Client: The target is the ArnR1-like winged helix-turn-helix domain-containing protein from Candidatus Lokiarchaeota archaeon.

Target sequence: MEKTAHDPSEKDKETLLSFRYLLGEMGIQMLVAIYRGANTKTAIQLLSGVPMSCVIGRLPVLLNLNLVYQTQEEYHVTEKGIQFLKVTDQD

Starting nanobody: QVQLQESGGGLVQPGGSLRLSCAASGFTISDKLLRWYRQAPGEEREFVAFISSIDDITNYADSVKGRFTISRDNGKNTLYLQMNSLKPEDTAVYFCVAVLEEPIESWGQGTQVTVSS

A model of the two together, with the target as the first chain:
Amino acid sequence: MEKTAHDPSEKDKETLLSFRYLLGEMGIQMLVAIYRGANTKTAIQLLSGVPMSCVIGRLPVLLNLNLVYQTQEEYHVTEKGIQFLKVTDQD
Amino acid sequence: QVQLQESGGGLVQPGGSLRLSCAASGFTISDKLLRWYRQAPGEEREFVAFISSIDDITNYADSVKGRFTISRDNGKNTLYLQMNSLKPEDTAVYFCVAVLEEPIESWGQGTQVTVSS
Repeated sequence: MEKTAHDPSEKDKETLLSFRYLLGEMGIQMLVAIYRGANTKTAIQLLSGVPMSCVIGRLPVLLNLNLVYQTQEEYHVTEKGIQFLKVTDQD
Repeated sequence: QVQLQESGGGLVQPGGSLRLSCAASGFTISDKLLRWYRQAPGEEREFVAFISSIDDITNYADSVKGRFTISRDNGKNTLYLQMNSLKPEDTAVYFCVAVLEEPIESWGQGTQVTVSS
């Protein structure tokens, strides 16, 4: 079985993988926590182990990359966030 | 217009099983992220499971893994939650949720599940 380097879905995966550098380890751990059901800043802190000041500072990055979305005070993983975790083997 | 309607809740003894259904109208579930939540009296709402439109990837809260199974039937436009080995701690109102277009969600009204001897 052969892969094509020019497949549009392969470029989409490369773009998603590049988000690792914007998120850093803390951002990824927060996204994993939200994926597992943590939906408040406190729950994200507890499940991810990331300090609250970093949770507050990195949530805008997750939102801006459309890896999570917010309803009122709750945070939820998007389909793009699920895809990111799948392609980075973090699910 | 857009609506989710849960059914299948009820009273069951510990160790029993129930299957919850969530019928969607006004939209198609096949390309949506779908979730189950539950809420016990006096507690905050708790994530139970989701099923993604991406390869039907599923995920479960640790408290229900191995006992609950989320699935969908796109032909019937219906989401399911099969609940096995039920415990008193599973007693709650269960809600289905469809993510229509992030952050827009549709929520059902909920169905009561009571696990009691």

Consultant: Every structure and outcome here is a model's prediction of the interface, and none is a laboratory measurement.

Client: The first trial is N59Y in the binder's CDR2, numbered sequentially along the chain. N59 touches target Y35 and hydrogen-bonds to its backbone. What happens?

Consultant: By the model, the design is about as likely to bind as before. Y59 lies against target Y35 and R36, but the hydrogen bond goes, as do the target contacts of binder framework residues Y37 and F47. Gains and losses seem to cancel, and N59 stays.

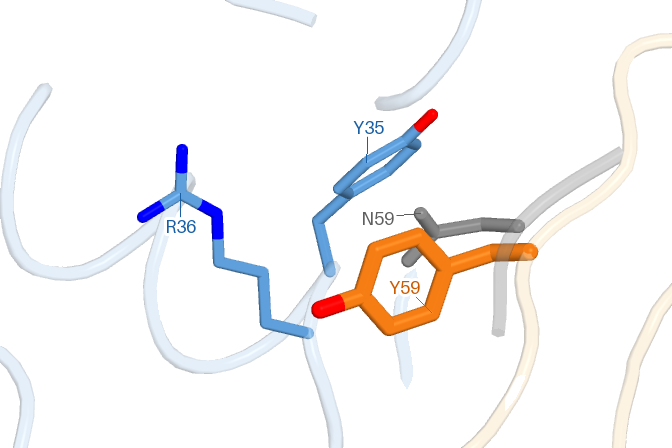
N59Y beside target Y35 and R36, with the old side chain gray, the new one orange and target residues blue. Dashes in these pictures mark polar contacts in a single prediction; the text goes by what most predictions agree on, which may be fewer bonds.

Client: What about S52Q? This CDR2 serine hydrogen-bonds to target E79 and touches I82.

Consultant: The model finds the variant far less likely to bind and cannot place it reliably. Glutamine is probably too long for a spot so close to the target's helix.

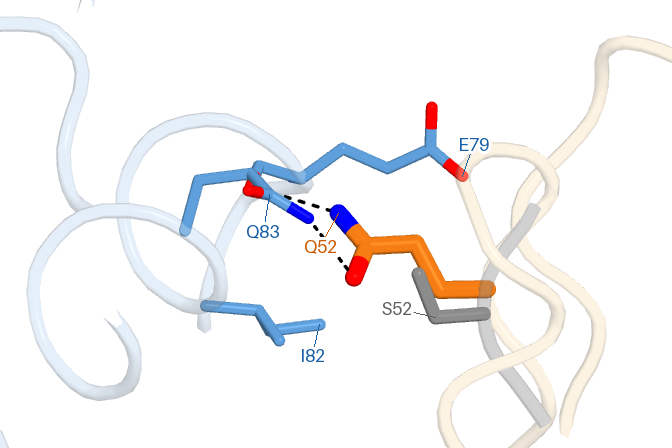
S52Q with target E79, I82 and Q83.

Client: And I54R, in the same loop? The isoleucine rests against target E79 and Q83.

Consultant: That design is more likely to bind, by the model, and becomes the parent sequence. R54 keeps those contacts and adds a backbone hydrogen bond to E79, while binder L33 loses a contact with E79 and S52 loses its bond there. A positive charge may suit the acidic neighbor, though no salt bridge appears.

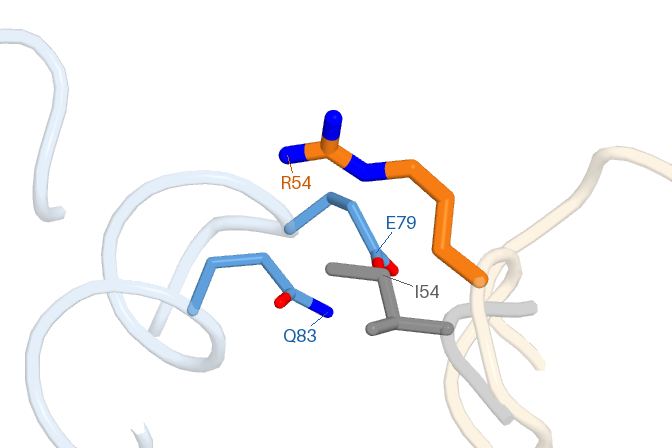
I54R with target E79 and Q83.

Client: How does F50Y fare? The CDR2 phenylalanine sits against target Y35 and I82.

Consultant: It is far less likely to bind than the parent sequence, the model says. Y50 keeps both neighbors and also reaches target V77, so lost contacts don't explain the drop. The added hydroxyl may crowd a largely nonpolar site.

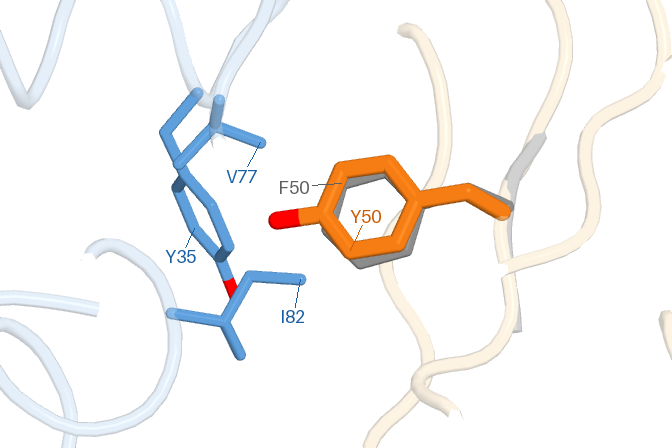
F50Y with target Y35, V77 and I82.

Client: Next is S53A in CDR2. The serine hydrogen-bonds to target E79 through both backbone and side chain.

Consultant: The model rates this more likely to bind, so S53A joins I54R in the parent sequence. Alanine keeps the backbone bond and rests its methyl group against E79. A small, neutral side chain apparently serves well without a hydroxyl.

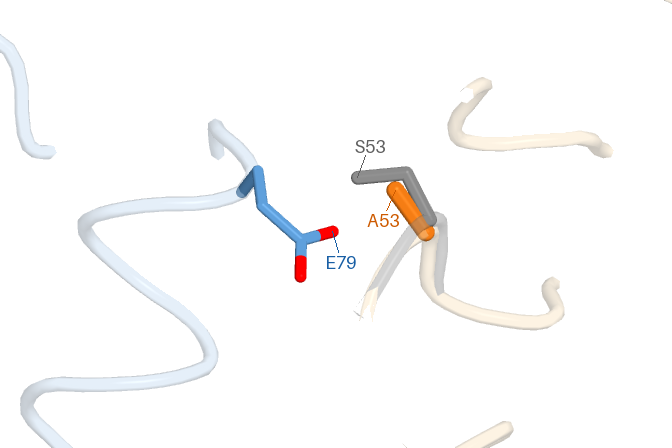
S53A with target E79.

Client: What does I57E do? This CDR2 isoleucine leans on target I82 and K86.

Consultant: It leaves the design less likely to bind, by the model. Those contacts vanish, E57 lies near the target's acidic D91, and binder D55 sits near E79. Binder R35 also loses its bond to target V77. Repulsion and lost nonpolar contact probably both contribute, and I57 stays.

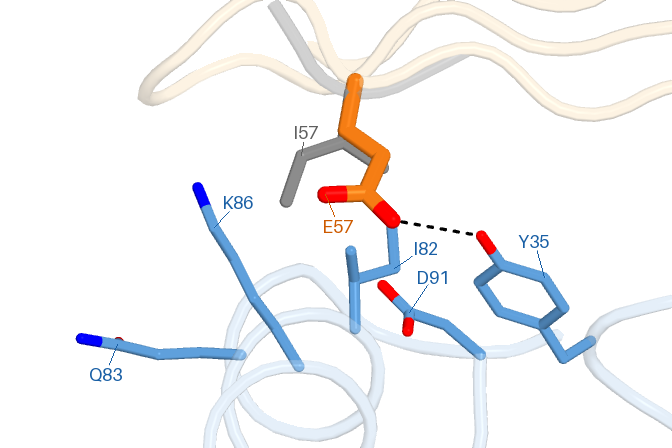
I57E with target Y35, I82, Q83, K86 and D91.

Client: What about F50Y on the current parent sequence, where F50 touches target V77 as well as Y35 and I82?

Consultant: Again the prediction is that it is far less likely to bind. Y50 keeps Y35 and V77 but loses I82, and binder R35 loses its bond to the V77 backbone. Crowding remains a plausible cause.

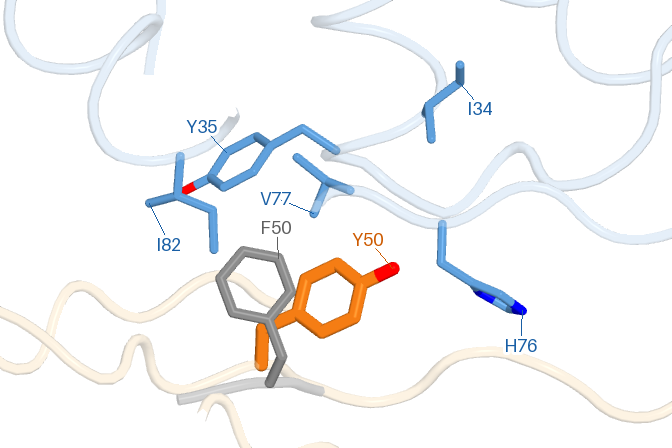
F50Y with target I34, Y35, H76, V77 and I82.

Client: And D55T? The CDR2 aspartate forms a salt bridge with target K86.

Consultant: According to the model, the variant is far less likely to bind. T55 hydrogen-bonds to target Q83 instead. The bridge is gone, but threonine also branches beside the backbone, which may strain the loop.

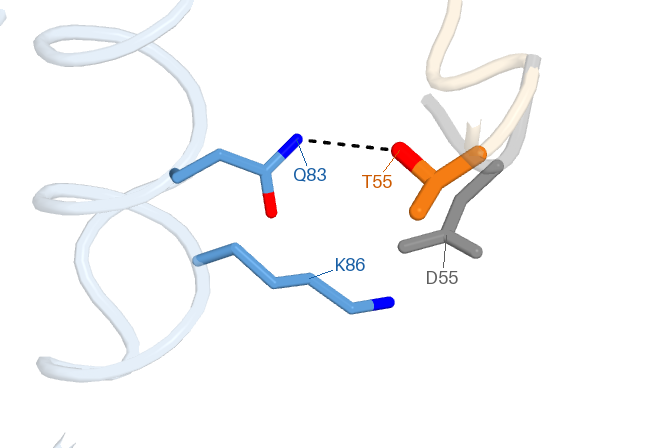
D55T with target Q83 and K86.

Client: How about F50S, replacing the ring that touches target Y35, V77 and I82?

Consultant: This one is more likely to bind, by the model, and the parent sequence now carries F50S+S53A+I54R. Serine only grazes Y35, so extra contact is not the explanation. Given tyrosine's results, removing bulk may let the surrounding residues settle more comfortably.

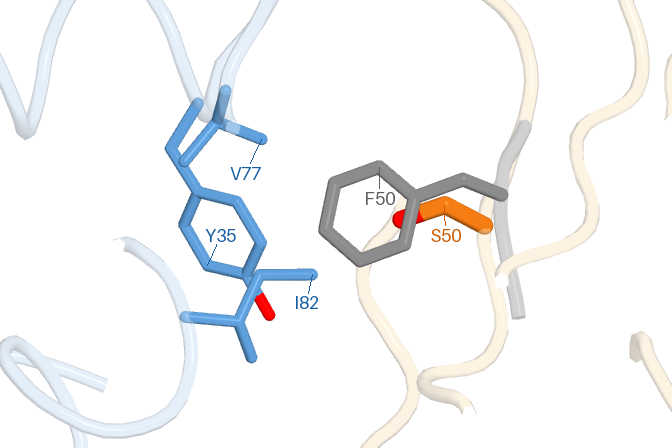
F50S with target Y35, V77 and I82.

Client: What happens with D55N, again at the aspartate paired with target K86?

Consultant: The modelled likelihood of binding hardly moves, and D55 stays. N55 has no salt bridge and just brushes target Q83. The charge therefore looks dispensable in this parent sequence. Asparagine keeps aspartate's shape, which suggests that threonine's drawback is its branching.

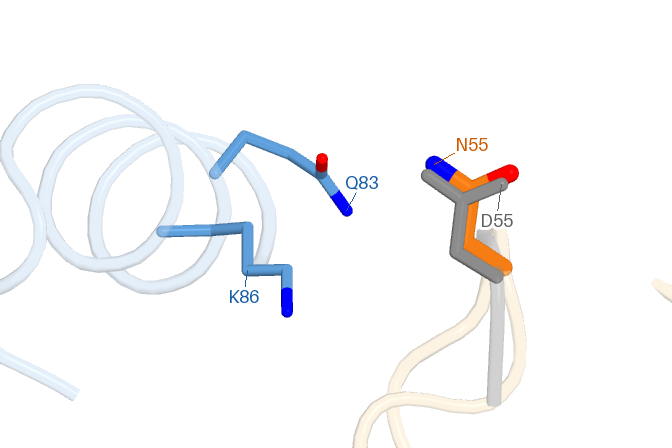
D55N with target Q83 and K86.

Client: In CDR1, binder R35 lies against target H76 and hydrogen-bonds to Y69 and the V77 backbone. What does R35H do?

Consultant: The design becomes far less likely to bind, by the model, and no dependable arrangement emerges. Histidine is shorter and mostly uncharged, so it probably cannot span these target strand residues as arginine does.

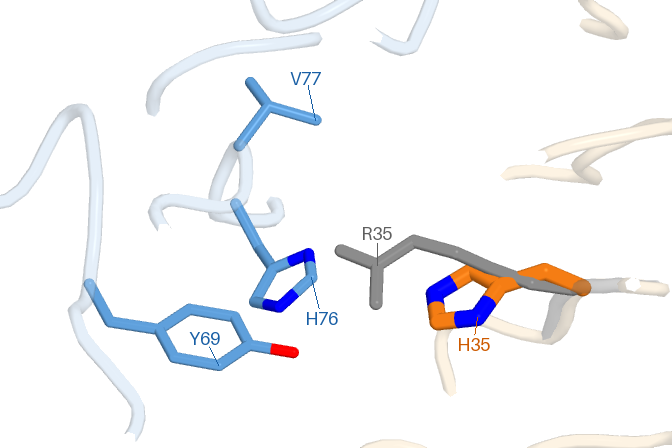
R35H laid onto the parent sequence's pose, with target Y69, H76 and V77.

Client: And V99Q in CDR3? The valine rests on target Y69.

Consultant: Far less likely to bind is the model's verdict. Q99 still touches Y69, but binder R35 loses contact with target H76, and binder E102 gives up its bond to the E79 backbone while gaining one to N66. The longer, polar side chain seems to unsettle its neighbors.

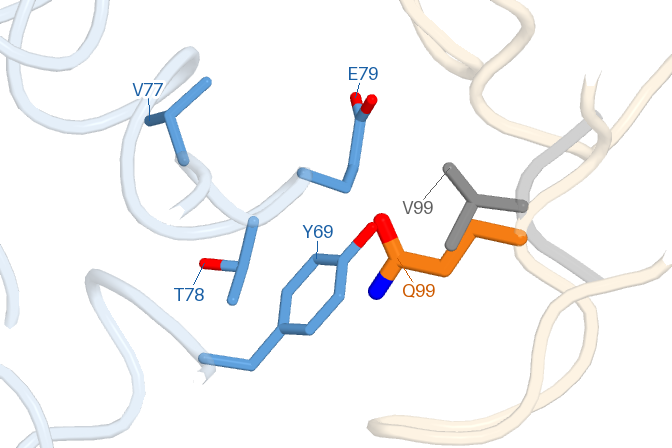
V99Q with target Y69, V77, T78 and E79.

Client: What about A53D? The alanine touches target E79 and bonds to it through the backbone.

Consultant: The model considers it far less likely to bind. D53 keeps those contacts but sets its negative charge beside E79's, and binder R54 loses a backbone bond to target Q83. Repulsion is the likely cause, consistent with neutral alanine doing well here.

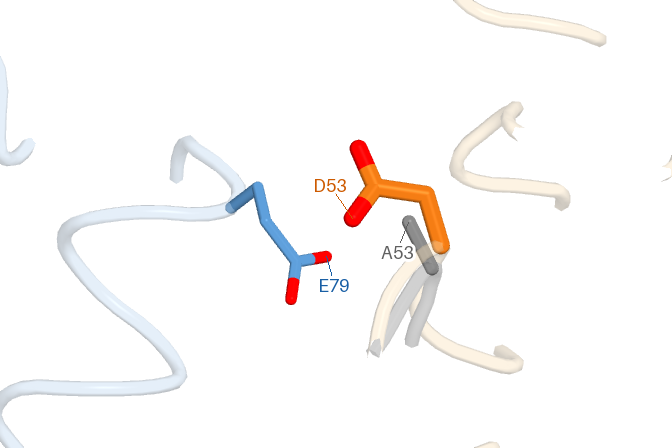
A53D with target E79.

Client: How does S52E fare? In this parent sequence, the serine touches only target I82.

Consultant: It is far less likely to bind, by the model, which offers no trustworthy structure for the complex. Neutral glutamine does similarly, so size is probably the shared problem, perhaps compounded here by charge near target E79.

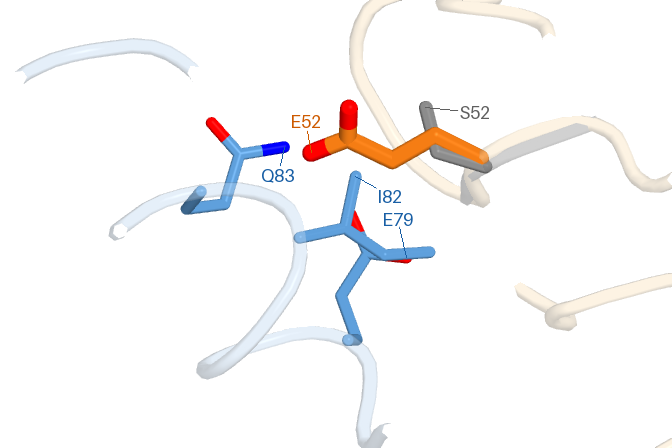
S52E laid onto the parent sequence's pose, with target E79, I82 and Q83.

Client: Next is E105D in CDR3. The glutamate lies against target Y69 and hydrogen-bonds to it.

Consultant: The prediction makes this variant far less likely to bind, with its position on the target unresolved. Aspartate has the same charge but is one carbon shorter, so reaching Y69 appears to be what matters.

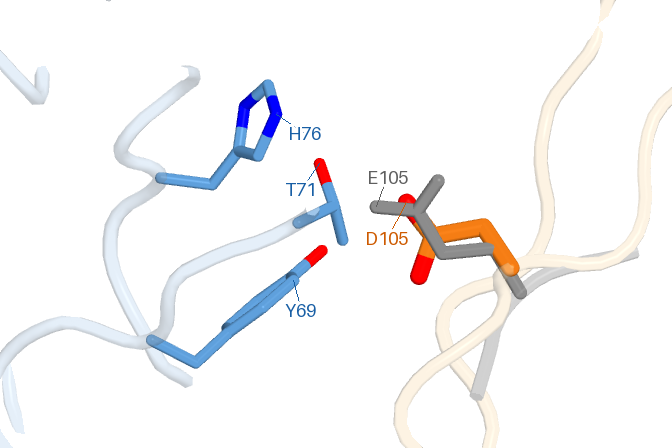
E105D laid onto the parent sequence's pose, with target Y69, T71 and H76.

Client: And L33K in CDR1, where the leucine meets target I82?

Consultant: By the model, that design is far less likely to bind, and its docking is too uncertain to describe. Lysine would bring a charge into a nonpolar contact, probably at a high cost in shed water.

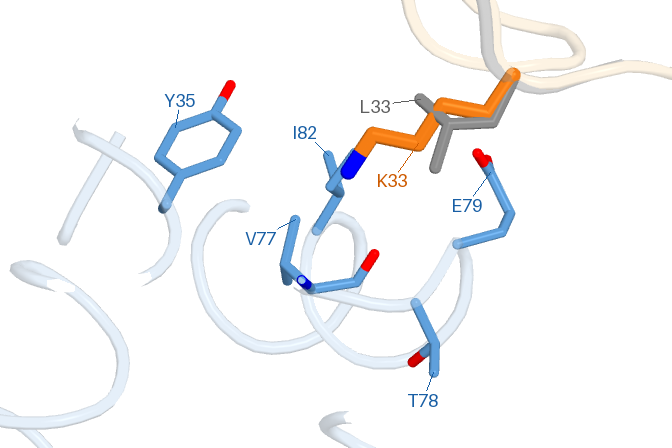
L33K laid onto the parent sequence's pose, with target Y35, V77, T78, E79 and I82.

Client: What does R54W do? The arginine's backbone now hydrogen-bonds to target E79 and Q83.

Consultant: It comes out less likely to bind in the model, so R54 stays. W54 lies against both residues but keeps the backbone bond only to E79. Binder D55 gains a bond to Q83 while sitting near E79's like charge. With arginine ahead of both isoleucine and tryptophan, this polar site seems to prefer a flexible, positive side chain.

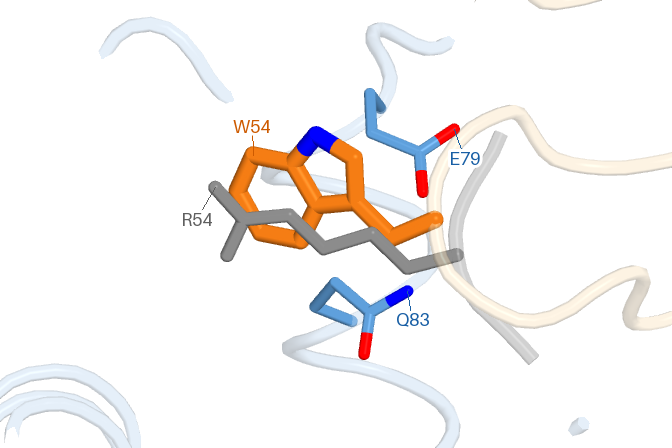
R54W with target E79 and Q83.

Client: Which design is best overall?

Consultant: The one carrying F50S+S53A+I54R, all in CDR2. The model is confident in its interface and finds it far more likely to bind than the starting nanobody.

Final sequence: QVQLQESGGGLVQPGGSLRLSCAASGFTISDKLLRWYRQAPGEEREFVASISARDDITNYADSVKGRFTISRDNGKNTLYLQMNSLKPEDTAVYFCVAVLEEPIESWGQGTQVTVSS

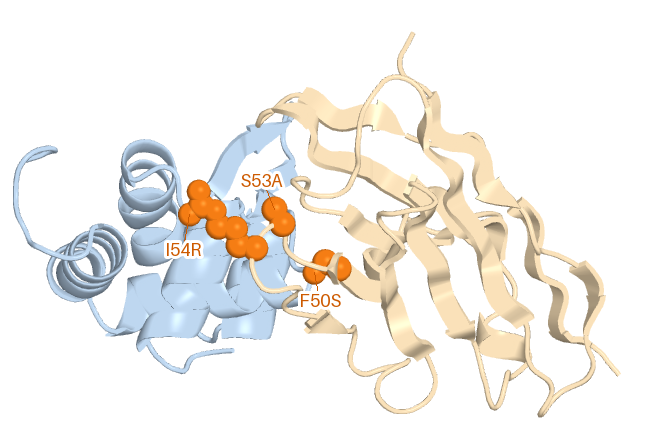
The final complex, with the target pale blue, the binder pale orange and the side chains that differ from the start as orange spheres.

Client: So what does this target want from a binder?

Consultant: The predictions favor a binder that holds two neighboring patches. Around the target's Y69, H76 and V77, they favor the reach of binder R35 and E105 and the compact, nonpolar V99, with E102 and P103 also covering Y69. On the helix bearing E79, I82, Q83 and K86, they favor nonpolar side chains at binder positions 33 and 57, small ones at 50 and 52, alanine at 53 and arginine at 54, with the backbone at 53 and 54 bonding to E79. Position 55 accepts aspartate or asparagine, and 59 asparagine or tyrosine. Untested framework contacts complete the modelled interface, with binder F47 against target R36 and G37 and binder R45 paired with target E74.

The predictions argue against bulk at binder positions 50 and 52, acids at 53 and 57, lysine at 33, tryptophan at 54, threonine at 55, glutamine at 99 and shorter side chains at 35 and 105. Here, fit and compatible charge seem to count for more than added contact.